An isoleucine on a surface loop of ThiS, a bacterial thiamine biosynthesis protein, lay beneath four side chains of an 81-residue minibinder. Elsewhere in the site, one binder strand paired with the target's glycine-rich C-terminal strand. All structures and effects on binding described here were computed by a predictive model, and none was measured at the bench.

Target sequence: MQIQLNGHTTTVETGSTVLDLLARLDLTGKRVAVEINRQIVPRSQHANHTVQENDVVEVVVAVGGG

Starting binder sequence: PIIMEFEAYQVQILFDEGKGTAKAEIFDENGNLLKTFEDIEVDEVKKYTKPDKKDSKLTVVITVSEPGEYYFAFLPTERPQ

In silico complex, binder last:
Amino acid sequence: MQIQLNGHTTTVETGSTVLDLLARLDLTGKRVAVEINRQIVPRSQHANHTVQENDVVEVVVAVGGG
Amino acid sequence: PIIMEFEAYQVQILFDEGKGTAKAEIFDENGNLLKTFEDIEVDEVKKYTKPDKKDSKLTVVITVSEPGEYYFAFLPTERPQ
């Protein structure tokens, strides 16, 4: 199936989760946030959120401080 | 603190990682406080939408209850032209 990932059409396997997508991008464990269709998906939901055909997915870097 | 500026009518804020809780204060272009989210916990997403739904400068100020490293993500939403 196809999704839009950071503005690029990307083919992924049907049933892929957000976590699976991040693993493909080599971003597992990185300080990134994911939004799908203009809605942020919290980190706790990455493994449970299945992407769907034509989802608009954006991966963005989290802002740190301390 | 984290201070972010956006030209938008809506912003979503994720507290991605850190200790304790966080406070987010959202100001308009004139420095007037529009909204305060208190006691934001890790993994929470807060969304603020301007009542008039017109883009303007929004300033978001994040403070945390405990010292340490923290990370936030921001998603501004602009009106399409």

The first design, Gln12Met/Glu17Val/Gly68Ser, probably impaired binding severely, according to the prediction. In the starting binder, Gln12 formed hydrogen bonds to target Gln39 and the backbone of target Arg38 and Ile40, the loop isoleucine. Binder Glu17 made a salt bridge with target Arg31, while Gly68 only grazed the target's tail. Methionine and valine cannot supply those polar interactions, but the new complex could not be modelled reliably, and no single replacement could be blamed.

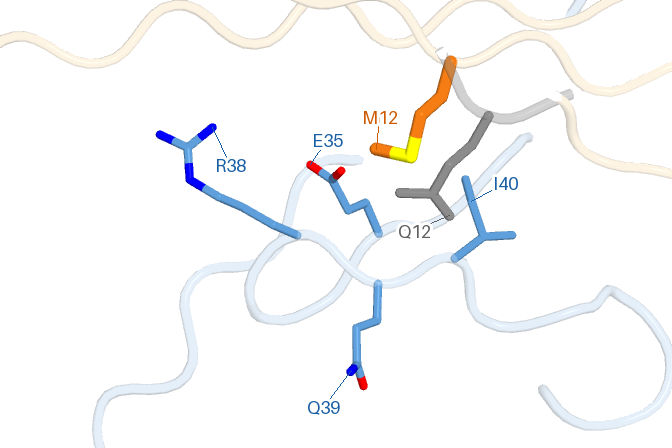
Gln12Met near target Glu35, Arg38, Gln39 and Ile40, with the old side chain gray, the new one orange and target residues blue. The close-ups each come from a single predicted structure, whose polar contacts are dashed; the discussion ignores those that don't recur across predictions.

As far as predicted binding went, Ile62Val/Leu75Val/Pro76Ala was beneficial compared with the starting design. Binder Leu75 had rested against target Glu35, Arg38 and Ile40, and the shorter valine kept Glu35 and Ile40. Binder positions 62 and 76 made no lasting contact before or after, while binder Asp43 gained one with target Pro42. These small shifts did not clearly explain the gain. All three replacements were carried forward.

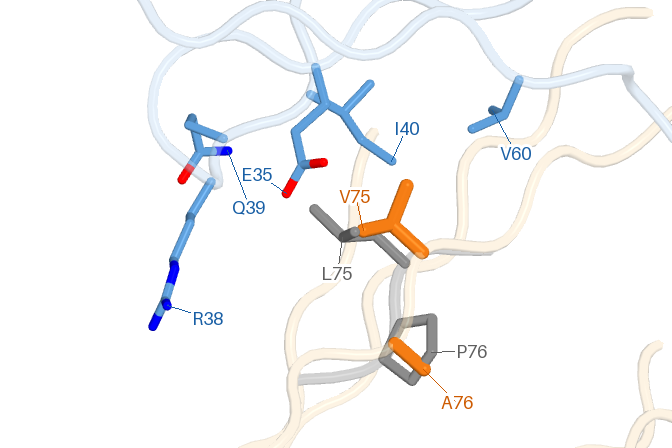
Leu75Val and Pro76Ala with target Glu35, Arg38, Gln39, Ile40 and Val60.

The verdict on Glu78Pro was essentially unchanged predicted binding. Neither side chain at this binder loop position engaged the target. Neighboring Arg79 picked up a contact with target Glu58 to no evident benefit, and the replacement was not kept.

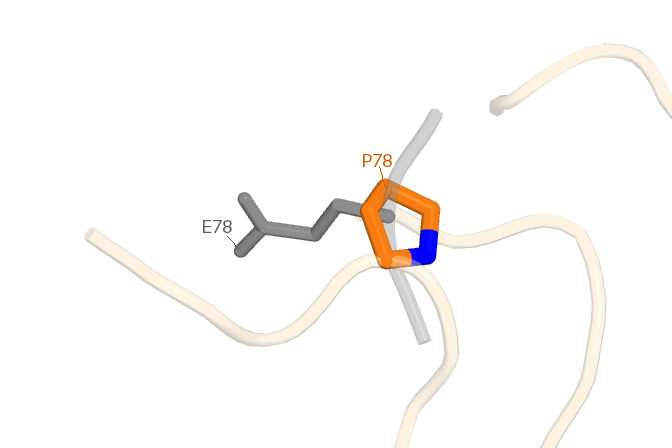
Glu78Pro, with no target residue near enough to be drawn.

Relative to the best design so far, Ile2Ala weakened the modelled association. Ile2, on the binder's first strand, had covered target Val63 together with binder Met4 and Phe74. Alanine no longer reached it, presumably leaving this hydrophobic side chain less well buried.

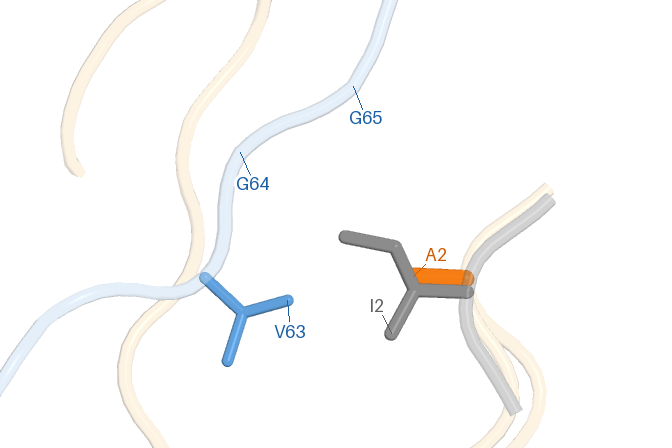
Ile2Ala with target Val63, Gly64 and Gly65.

Lys47Thr/Glu69Thr/Ala73Phe was expected to impair binding greatly. On the binder, Lys47 had donated a hydrogen bond to target Gln39, Glu69 had skimmed the terminal glycines, and Ala73 had sat against target Ala62. No dependable binding arrangement emerged afterward. A lost hydrogen bond and crowding by phenylalanine were both plausible causes, which this design could not separate.

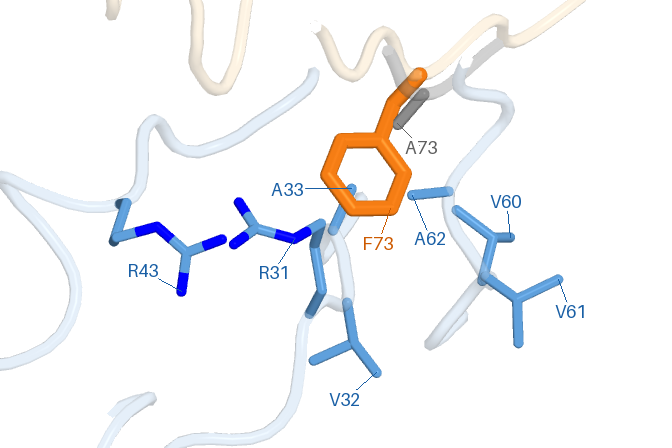
Ala73Phe among target residues including Arg31, Ala33, Val60 and Ala62.

For computed binding, Glu17Trp/Val45Phe/Thr77Tyr was highly detrimental. Binder Glu17 had paired with target Arg31, while binder Val45 and Thr77 had touched target Ile40 and Arg38, respectively. With three aromatic rings in their place, the binder's position became uncertain. The added bulk, the missing charge or both may have been responsible.

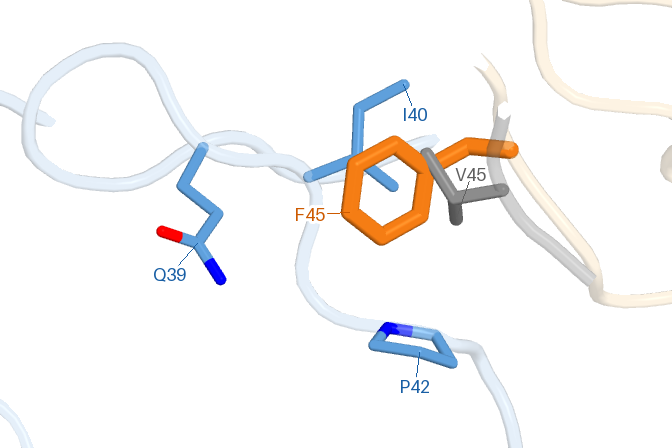
Val45Phe with target Gln39, Ile40 and Pro42.

The result of Gly68Ser/Tyr71Thr/Phe74Ile was poorer predicted binding. Binder residue 68 stayed at the margin. Binder Tyr71 had lain against target Arg31 and Gly64, whereas threonine met Arg31 and Ala62, and isoleucine at 74 lost the phenylalanine's contact with target Val63. Among other shifts, the salt bridge from binder Glu17 to target Arg31 disappeared. The smaller side chains seemed to cover the surface less well, although their separate effects were unresolved.

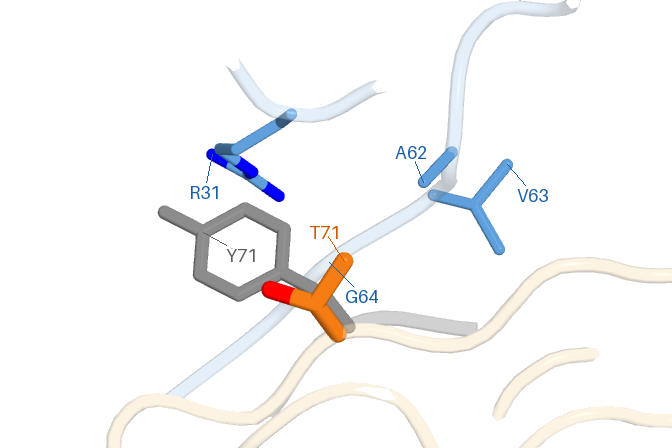
Tyr71Thr with target Arg31, Ala62, Val63 and Gly64.

Compared with the best design so far, Glu69His weakened the predicted association. In this binder loop, glutamate and histidine alike only brushed target Gly65 and Gly66, so the contacts did not explain the loss.

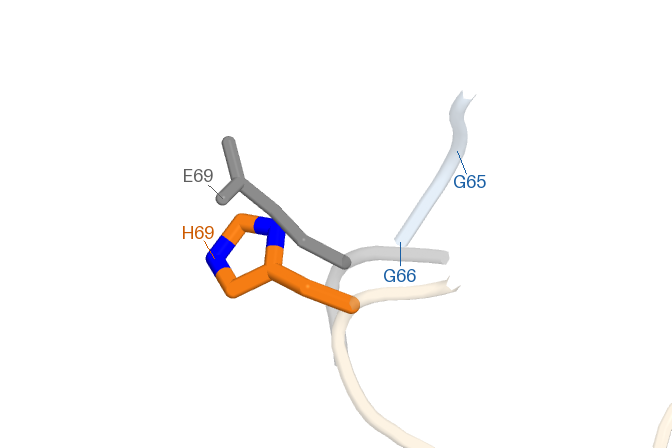
Glu69His beside target Gly65 and Gly66.

Tyr70Asn probably impaired binding badly, judging by the model. The backbone hydrogen bond between this binder residue and target Gly65 survived, but the packing against target Gly65 and Gly66 did not. Binder Ile2 and Asp43 also lost touch with target Val63 and Pro42, respectively. Glycines leave the backbone exposed, and a broad ring was likely a better cover for it than a short amide.

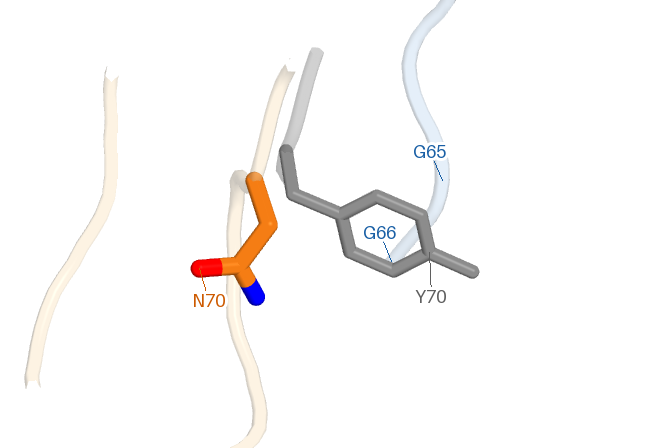
Tyr70Asn beside target Gly65 and Gly66.

In terms of predicted binding, Leu14Tyr was highly beneficial. Binder Leu14 had contacted only target Ile40. Tyrosine kept that contact, extended to target Pro42 and formed a hydrogen bond to the backbone of target Arg43. Binder Val45 replaced Asp43 against target Pro42, and binder Val75 reached target Val60. Tyrosine apparently suited the site by laying its ring on nonpolar side chains while delivering a hydroxyl to the backbone beyond them. It was carried forward.

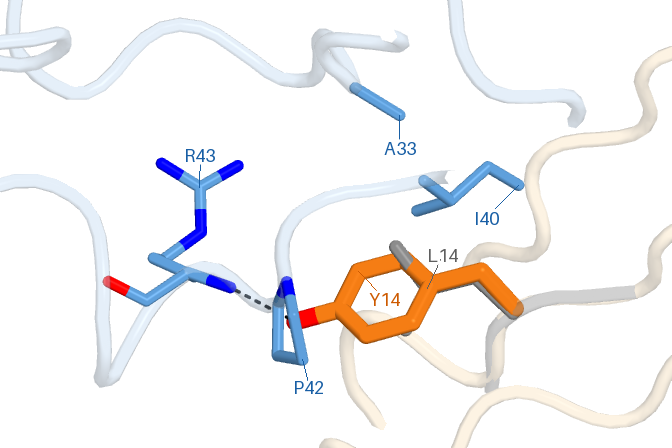
Leu14Tyr with target Ala33, Ile40, Pro42 and Arg43.

The prediction for Tyr71Gln was much poorer binding. Binder Tyr71 had by now spanned target Arg31, Ala62 and Gly64. Glutamine touched only Arg31, and although it formed a hydrogen bond there, the salt bridge from binder Glu17 was lost, as in the design containing Thr71. The ring may therefore have both covered the target strand and held the arginine in place for its partner.

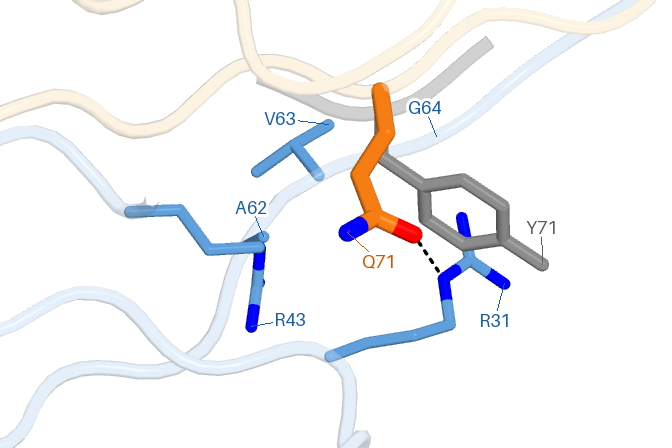
Tyr71Gln with target Arg31, Arg43, Ala62, Val63 and Gly64.

Against the best design so far, Phe72Pro sharply weakened the computed association. Binder Phe72 had shared a backbone hydrogen bond with target Val63, and with proline the model found no trustworthy placement for the binder. Proline lacks an amide hydrogen and fits poorly within a strand, so it probably disrupted the pairing between the proteins.

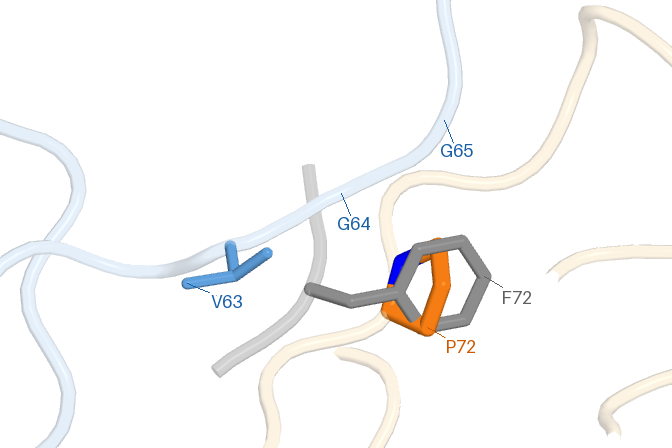
Phe72Pro with target Val63, Gly64 and Gly65.

Val45Trp was predicted to impair binding severely. Binder Val45 had nestled against target Ile40 and Pro42. Tryptophan, despite its size, touched only Ile40, and binder Val75 parted from target Val60. A compact side chain seemed to fit better here, consistent with the earlier design containing Phe45.

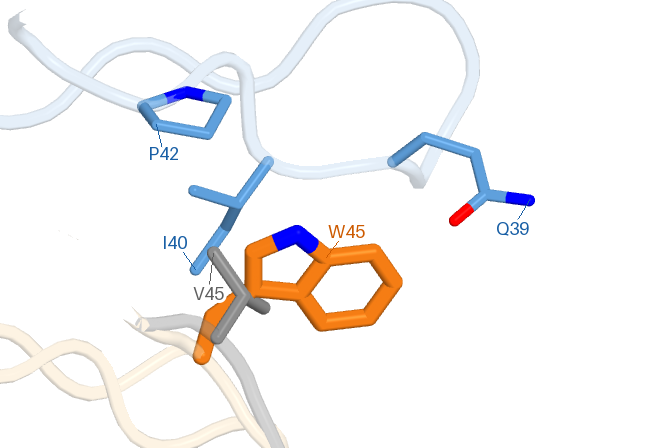
Val45Trp with target Gln39, Ile40 and Pro42.

Where modelled binding was concerned, Ala73Trp was strongly detrimental. Binder Ala73 had scarcely reached target Ala33, Val60 and Ala62. Tryptophan pressed on all three and on target Arg31 and Val32, and binder Asp16 gained a salt bridge to that arginine. However, binder Tyr70 lost its backbone hydrogen bond and packing with target Gly65, and binder Ile2 left target Val63. The indole probably wedged the paired strands apart, at a cost its new contacts could not repay.

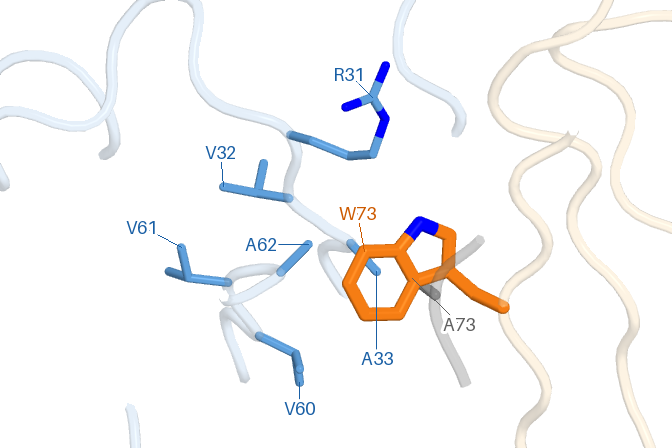
Ala73Trp among target Arg31, Val32, Ala33, Val60, Val61 and Ala62.

The outcome of Asp16Leu was improved predicted binding. Binder Asp16 had formed a salt bridge with target Arg43. Leucine gave this up and lay against target Arg31, Val32 and Arg43, while binder Tyr14 gained target Ala33 and binder Val75 lost target Val60. Arginine has a hydrocarbon stem as well as a charged tip, and burying nonpolar surface here may have been worth more than an ion pair competing with water. The leucine was carried forward.

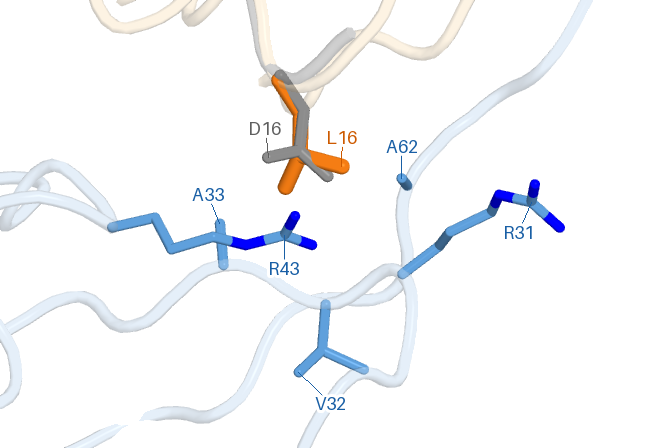
Asp16Leu with target Arg31, Val32, Ala33, Arg43 and Ala62.

Relative to the best design so far, Ala8Gly did not appreciably alter the predicted association. Neither residue at this binder position made a persistent contact with the target, and alanine was retained.

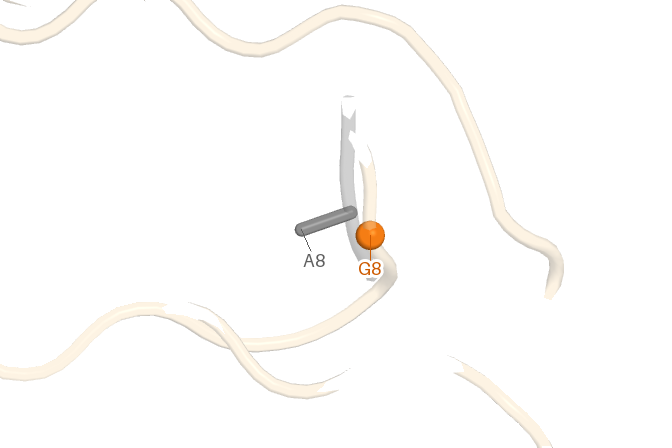
Ala8Gly, with no target residue within drawing range.

The best design overall carried Leu14Tyr/Asp16Leu/Ile62Val/Leu75Val/Pro76Ala and was predicted to bind far better than the starting design, with a confidently modelled interface.

Final binder sequence: PIIMEFEAYQVQIYFLEGKGTAKAEIFDENGNLLKTFEDIEVDEVKKYTKPDKKDSKLTVVVTVSEPGEYYFAFVATERPQ

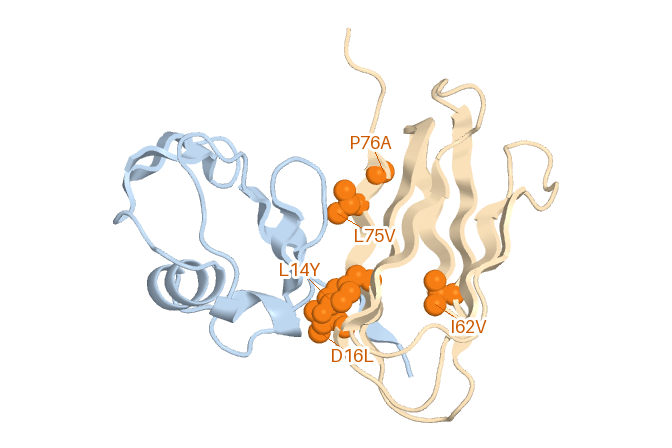
The whole final complex, with the target pale blue, the binder pale orange and side chains that differ from the start as orange spheres.

The predictions favored a binder that held two parts of ThiS. Along the target's C-terminal strand, they favored backbone pairing through binder positions 70 and 72, tyrosines at 70 and 71 over the glycines, a small residue at 73, and hydrophobic cover for target Val63 from binder Ile2, accompanied by Met4 and Phe74. Around target Ile40 and Pro42, they favored tyrosine at binder position 14 and a compact valine at 45, with leucine at 16 against target Arg31 and Arg43. The best design also retained polar contacts from binder Gln12, Glu17, Asp43 and Lys47 and packing from Val75, although none was tested alone. The predictions argued against proline at binder position 72, tryptophan at 45 or 73, histidine at 69, alanine at 2, and smaller polar side chains at 70 or 71.